# Side-chain replacements in a minibinder against a GyrI-like protein

The starting design is a 64-residue helical minibinder that lays its first helix across the target, a GyrI-like domain-containing protein from a Chloroflexota bacterium.

Target sequence: MTQEQHFQFELITWGQARPIVFVRTRTPVEALPAVIGEAYGRIMPHVSAQGVEAVEPPYVAYFNDDMADMDVEIGVVISKAIPGQGDIQVGELPAGQVAACMYKGPYNGVGVAHDALMQWAKAEGHTITGVAYEFYISDPEETAPEDLLTQICHPLAAG

Starting design: FTLFFFMRIAAQMILDNYPPKIAYKIIEGIRDIILEYFDPEINKEDYEKTIKFLETKMEKLKQQ

Here is the predicted structure of the unmutated complex.
């Protein structure tokens, strides 16, 4: 890592009982921003109608690296479990060890943080499961693109 | 966290990733959905913040 791009890598533990609501879908990378917006537009009315709250920033999880046919989960952690509805699914975030770092900058530059985190985790002797998470922390209405914070998380295999 | 926070996130992703003409059309669609289907008196501050955010970005994109 160069001094111009330095990340603070860490191991964190994701606990149990973090219920989620999500849409799982396939999309080429070019359509992903629009697909994310459409998914949140369907998810959040369901959350509201069930009388629960989104309690963490929104996330996207990537289950493959095929940019022509990305396998993505678009979701949010909620205050308590609710039933699904149609293609709006429910579950829990995985528990266990996670490699994490904070990316600062425009969303389209996030790949650098993913690459650096993966390299660090492997160098530290960990096995990445192949699922990558992005949690969108900053409110873009209040935050310039160069200052946006996105938490990057890569779950690790149990040793 | 509210739907409107999530919509601002999605809109910023669109701005970051698409050429101005394409971004404008998508942002316009999001704004139009909010205006048509959401009650401006529910989560009023967040509603107004979001409409202003989207319209400001649309104006900037129109001028290219």
């Amino acid at each position: 890592m160069t001094q111009e791009q330095h990340f603070q890598f860490e191991l964190i533990t994701w606990g149990q009982a973090r219920p989620i609501v999500f849409v799982r879908t396939r999309t080429p990378v070019e359509a992903l921003p629009a697909v994310i917006g459409e998914a949140y537009g369907r998810i959040m009315p369901h959350v509201s109608a069930q009388g629960v709250e989104a309690v963490e920033p929104p996330y996207v999880a990537y289950f493959n690296d095929d940019m022509a046919d990305m396998d993505v989960e678009i979701g949010v952690v909620i205050s308590k479990a609710i039933p699904g509805q149609g293609d709006i699914q429910v579950g829990e975030l995985p528990a266990g060890q996670v490699a994490a770092c904070m990316y600062k900058g425009p969303y389209n530059g996030v790949g650098v943080a993913h690459d650096a985190l993966m390299q660090w985790a492997k160098a530290e002797g960990h096995t990445i499961t192949g699922v990558a998470y992005e949690f969108y922390i900053s409110d873009p209405e209040e935050t310039a693109p160069e200052d946006l914070l996105t938490q990057i998380c890569h779950p690790l295999a149990a040793g | 966290f509210t739907l409107f926070f999530f919509m601002r996130i999605a809109a910023q992703m669109i701005l970051d990733n698409y050429p101005p003409k394409i971004a404008y059309k998508i942002i316009e669609g999001i704004r139009d959905i909010i205006l048509e289907y959401f009650d401006p008196e529910i989560n009023k501050e967040d509603y107004e913040k979001t409409i202003k955010f989207l319209e400001t970005k649309m104006e900037k994109l129109k001028q290219q």

Binder F6 rests on target Y40, M44, P58 and V76, while binder M13 meets target I36, Y107 and Y136. Binder R8 and, from the third helix, K49 form salt bridges to the acidic target loop spanning D139 to E142.

All structures and outcomes here come from computation, not experiment. Each design is compared with the reference, the best design so far, which changes only when another beats it.

## F1M+Q12Y

This design is predicted to bind far worse. In the reference, binder F1 lies along target A54 to P57, and binder Q12 touches target Y107 and P140. No reliable pose emerges, so neither replacement can be singled out.

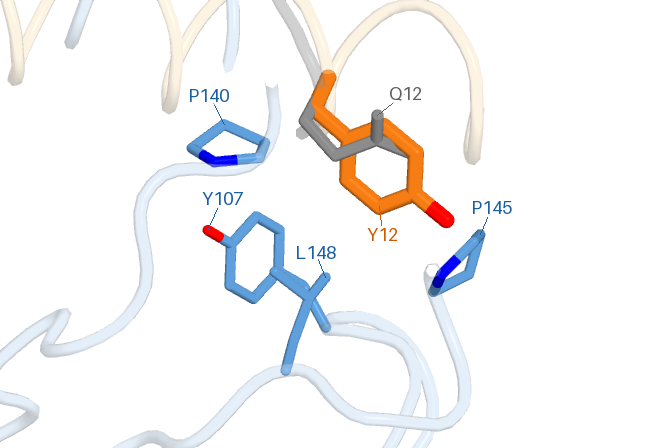
Q12Y near target Y107 and P140, with the old side chain gray, the new one orange and target residues blue. Throughout, dashed lines are the polar contacts of just the one model drawn; the text follows the consensus of the predictions, so the two can differ.

## F5Y+D16N

The pair comes out behind in the prediction. Binder F5, against target P58, S138 and D139, gains a hydroxyl. Binder D16, hydrogen-bonded to target Y107 and N108, loses its charge. The resulting pose is too uncertain to show which matters.

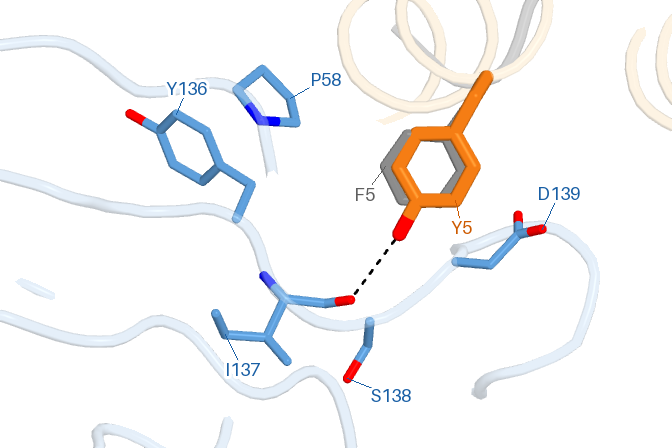
F5Y with target P58, S138 and D139.

## M13S

Alone, M13S is predicted to bind worse. The binder's methionine reaches target I36, Y107 and Y136. The new pose is uncertain, but a short, polar serine probably leaves this hydrophobic patch uncovered.

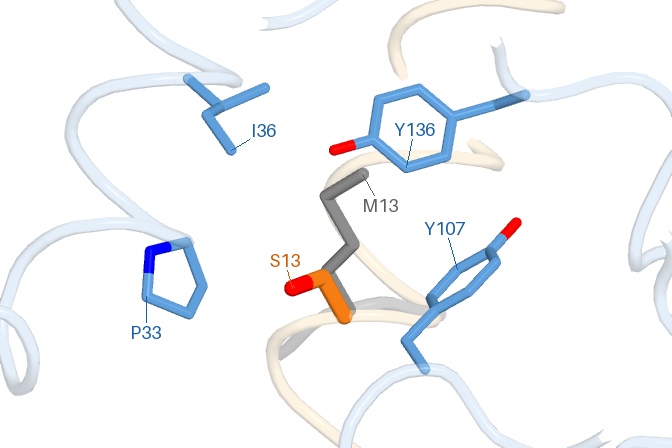
M13S with target I36, Y107 and Y136.

## D16Y+N17I

The prediction puts this design behind the reference. Tyrosine displaces the binder's hydrogen-bonding aspartate, and isoleucine replaces the asparagine that touches target P33. Both add nonpolar surface, but there is no dependable model of where it goes.

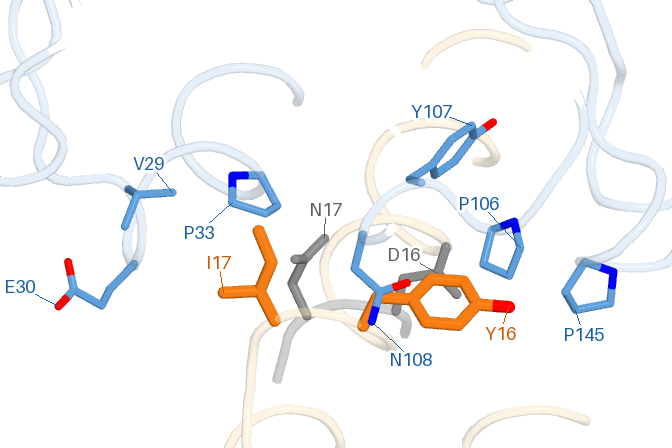
D16Y+N17I with target P33, Y107 and N108.

## K49N+F53K

These third-helix replacements are predicted to bind worse. Binder N49 keeps neither of the lysine's salt bridges to target D139 and E142. Binder K53 still touches target E141 but loses the phenylalanine's contact with P140. A weaker hold on this loop may outweigh the packing gained along the first helix.

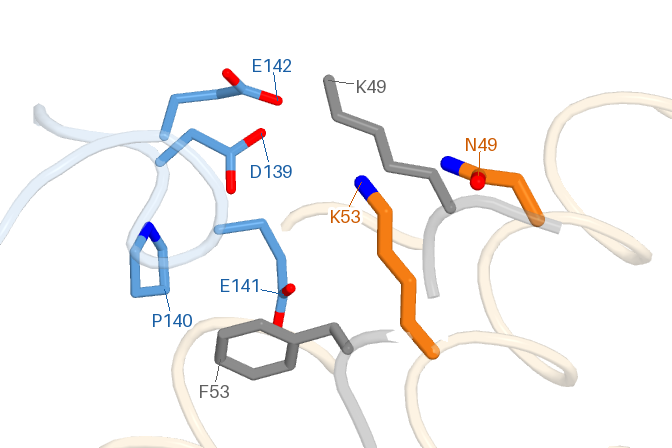
K49N+F53K with target D139, P140, E141 and E142.

## Y18K+K49H

This combination comes out behind in the prediction. It removes binder Y18, which leans on target P33 and hydrogen-bonds to the E30 backbone, along with the salt-bridging K49. Either loss could matter, and the pose is unresolved.

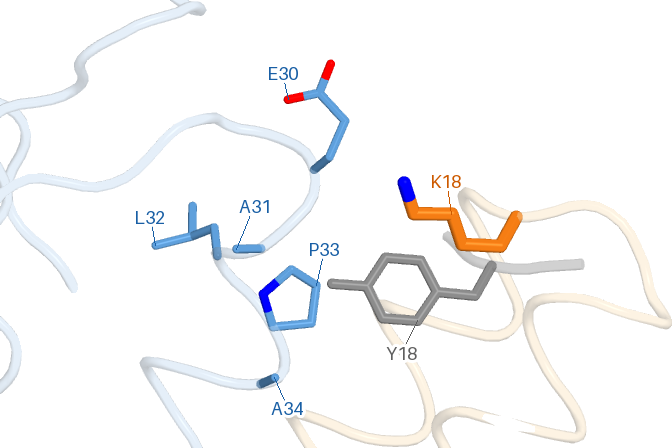
Y18K with target E30 and P33.

## D16F

With D16F, the binder is predicted to bind worse. The new ring touches target P106, Y107, P145 and L148, but the hydrogen bonds to Y107 and N108 disappear. Its broader packing apparently does not repay that loss.

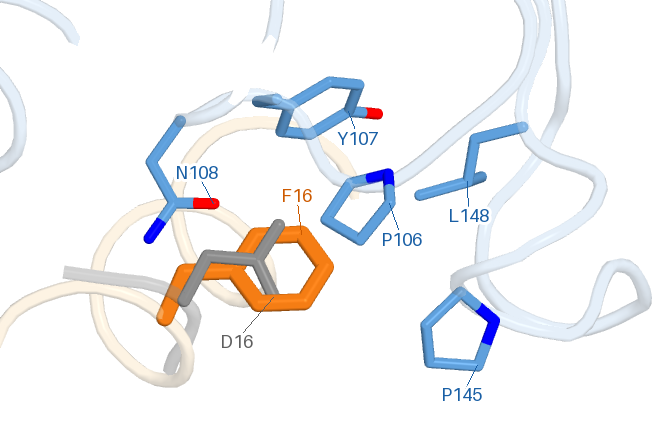
D16F with target P106, Y107, N108, P145 and L148.

## F1M+Q12H

Here the design falls far behind in the prediction, with no trustworthy pose. F1M again removes the binder's ring from target A54 to P57. Since it is again paired with a ring at binder position 12, the cause could lie at either site.

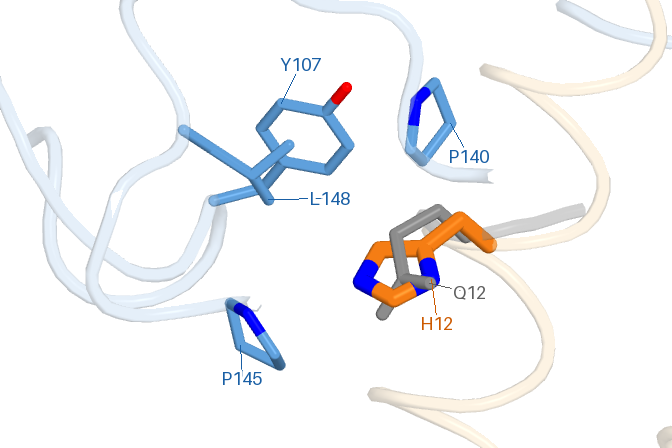
Q12H with target Y107 and P140.

## M13L+F53R

Together these are predicted to bind far worse. Leucine is shorter and more branched than the binder methionine by target Y136, and arginine replaces the ring on target P140 and E141. A positive charge might seem to suit that loop, but no clear pose supports the idea.

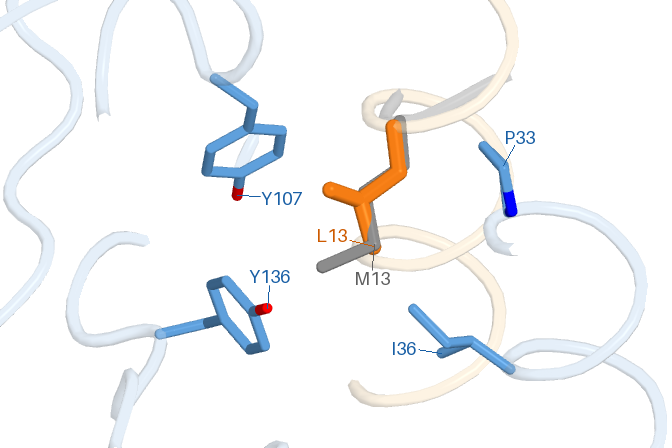
M13L with target I36, Y107 and Y136.

## F1Y+Y37E

This design is predicted to bind better and becomes the reference. Binder Y1 keeps the phenylalanine's packing and its backbone hydrogen bond to target A54. Binder position 37, in the second helix, makes no lasting contact before or after. Binder M7 newly touches target G37 and Y40, suggesting a small shift in seating that cannot be assigned to either replacement.

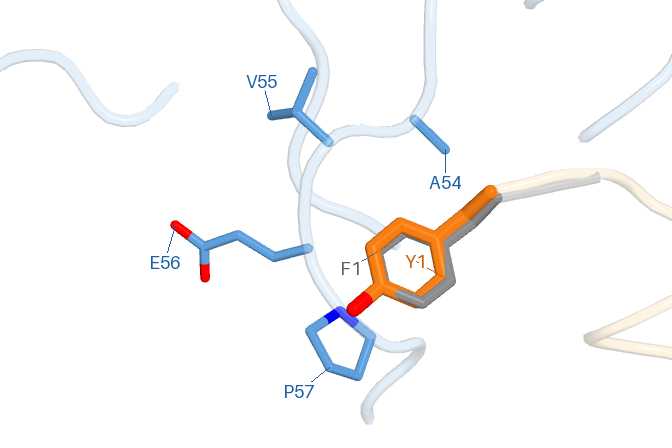
F1Y with target A54, V55, E56 and P57.

## L3Q+F5H

In the prediction, the pair comes out far behind. Binder Q3 keeps target M44 and adds P45, but binder H5 retains only target D139, losing P58 and S138. Binder M7 also loses its new contacts. More polar side chains seem to seat this end of the helix poorly.

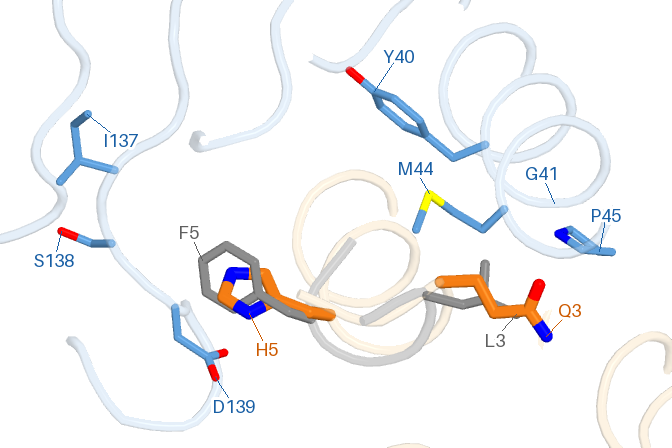
L3Q+F5H with target M44, P45, S138 and D139.

## R8L+M13L

The two leucines are predicted to bind worse. Binder L8 stays on target P140 and E141 but gives up the salt bridge to D139. Binder L13 keeps target I36 and Y107 while losing P33 and Y136, suggesting that it lacks methionine's reach. The separate costs are unknown.

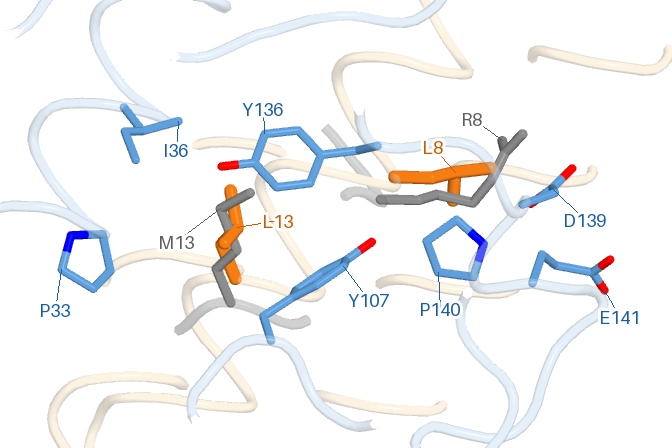
R8L+M13L with target I36, Y107, Y136, D139, P140 and E141.

## F6E+Q12E

This design comes out ahead in the prediction and is carried forward. Both binder glutamates keep their predecessors' neighbors, even the largely nonpolar target Y40, M44, P58 and V76 around position 6. Binder D16 forms new hydrogen bonds to target N108 and binder M7 reaches target M44, while binder Y1 slips off target A54 and V55. These contacts do not clearly explain the gain.

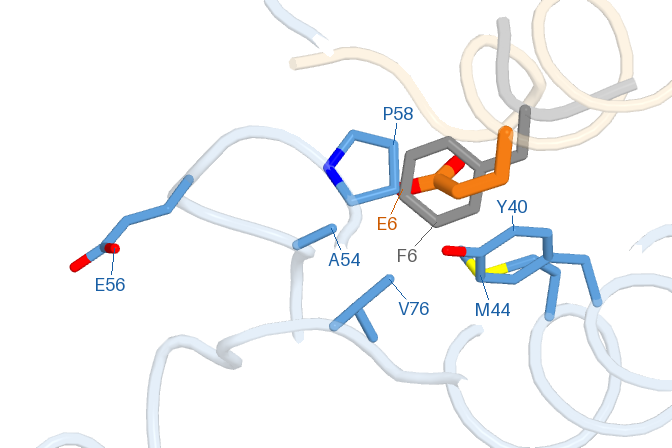
F6E with target Y40, M44, P58 and V76.

## I33L+F38H

The result is predicted to bind worse. Binder I33, in the second helix, touches target G41, whereas L33 has no steady partner. Binder F38, in the following loop, covers target M44, P45 and S48, whereas H38 only grazes P45. Lost packing is the likely cost, although binder Y1 recovers its contacts.

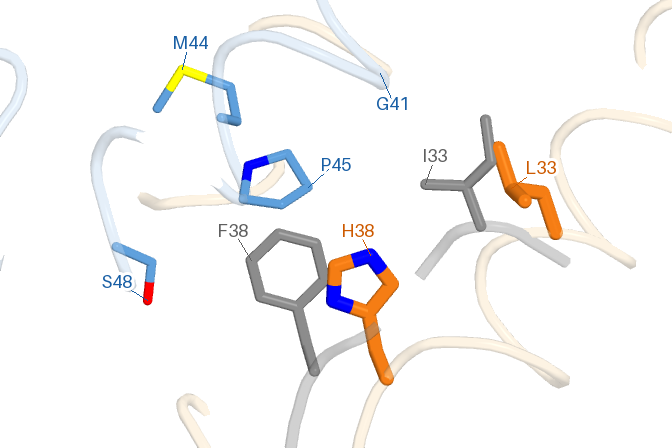
I33L+F38H with target G41, M44, P45 and S48.

## E12Q+D16M

The prediction places this design ahead, making it the reference. Binder position 12 returns to glutamine, still against target Y107 and P140. Binder M16 trades hydrogen bonds with target N108 for packing on P106 and Y107. Flexible methionine may fit where the rigid phenylalanine fared worse, but the reversion and the changed background could also contribute.

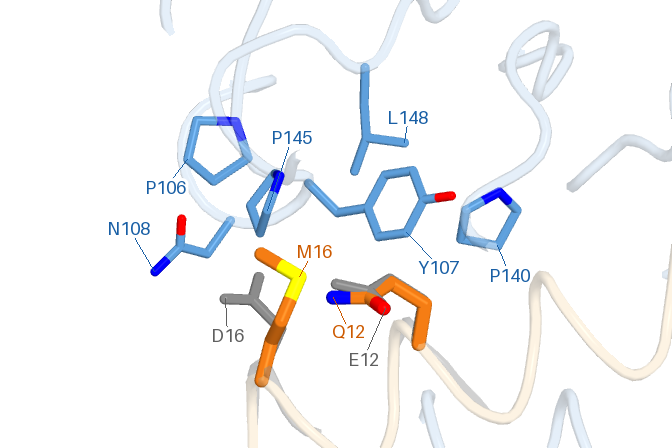
E12Q+D16M with target P106, Y107, N108 and P140.

## R8M

On its own, R8M is predicted to bind far better, and it is kept. The salt bridge to target D139 gives way to packing along D139, P140 and E141. Binder Y1 regains target A54 and V55, while binder E6, M7 and M16 lose some packing. An unbranched, nonpolar chain may fit this loop better than arginine does. Leucine, tested only alongside M13L, did not touch target D139.

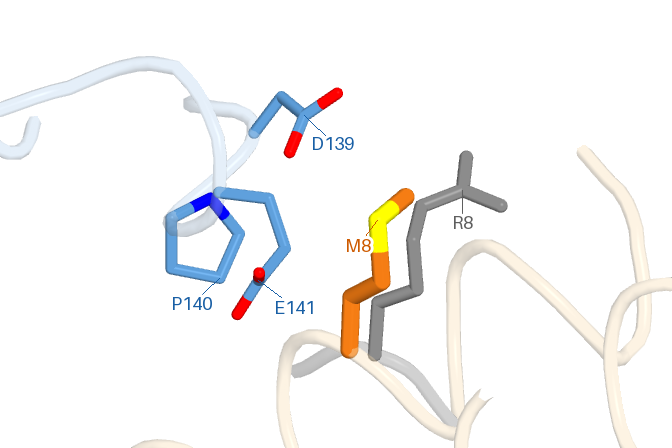
R8M with target D139, P140 and E141.

## I14M+Y18F

This pair is predicted to bind worse. Binder M14 touches target P33 as isoleucine does, and binder F18 stays on target P33 and A34. Without the hydroxyl, however, the hydrogen bonds to the target backbone at E30 and A34 are gone, a plausible cause that the pairing leaves unproven.

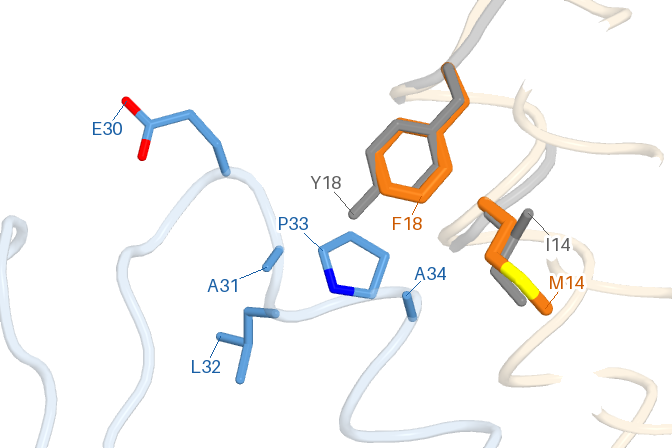
I14M+Y18F with target E30, P33 and A34.

## The final design

The best design carries F1Y+F6E+R8M+D16M+Y37E. It is predicted to bind far better than the start, and its interface is modelled with confidence.

Final design: YTLFFEMMIAAQMILMNYPPKIAYKIIEGIRDIILEEFDPEINKEDYEKTIKFLETKMEKLKQQ

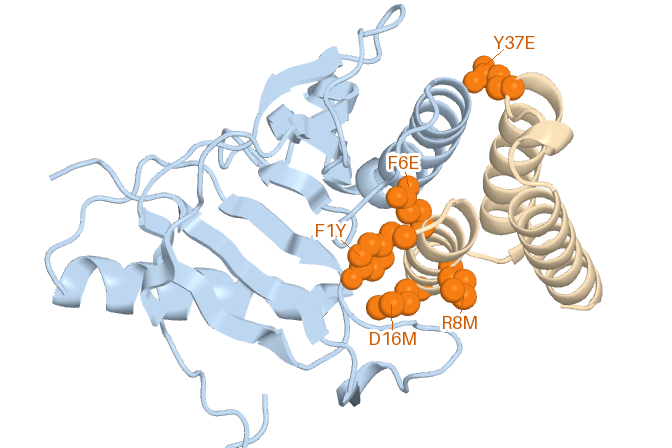
The final complex, with the target pale blue, the binder pale orange and side chains that differ from the start as orange spheres.

## What the target favors

The predictions favor a first helix that presents methionines at binder position 8, along target D139 to E141, and at position 13, against target I36, Y107 and Y136. These choices have the most direct support, since single replacements test them.

Evidence from paired replacements favors aromatic rings at binder positions 1 and 5, near target P57 and P58, and tyrosine at 18, where it can hydrogen-bond to the target backbone. Binder I33 and F38 extend the packing along the target helix bearing P45. The best design also has glutamate at position 6, glutamine at 12 and methionine at 16, though their individual contributions are unresolved.

The predictions disfavor shortening binder M13 or placing a ring at 16 and, less certainly, a ring at 12 or more polar residues at 3 and 5. The target's acidic loop does not demand a positive charge at every contact: in the final model, binder M8 and F53 pack against it, while binder K57 supplies a salt bridge to target E141.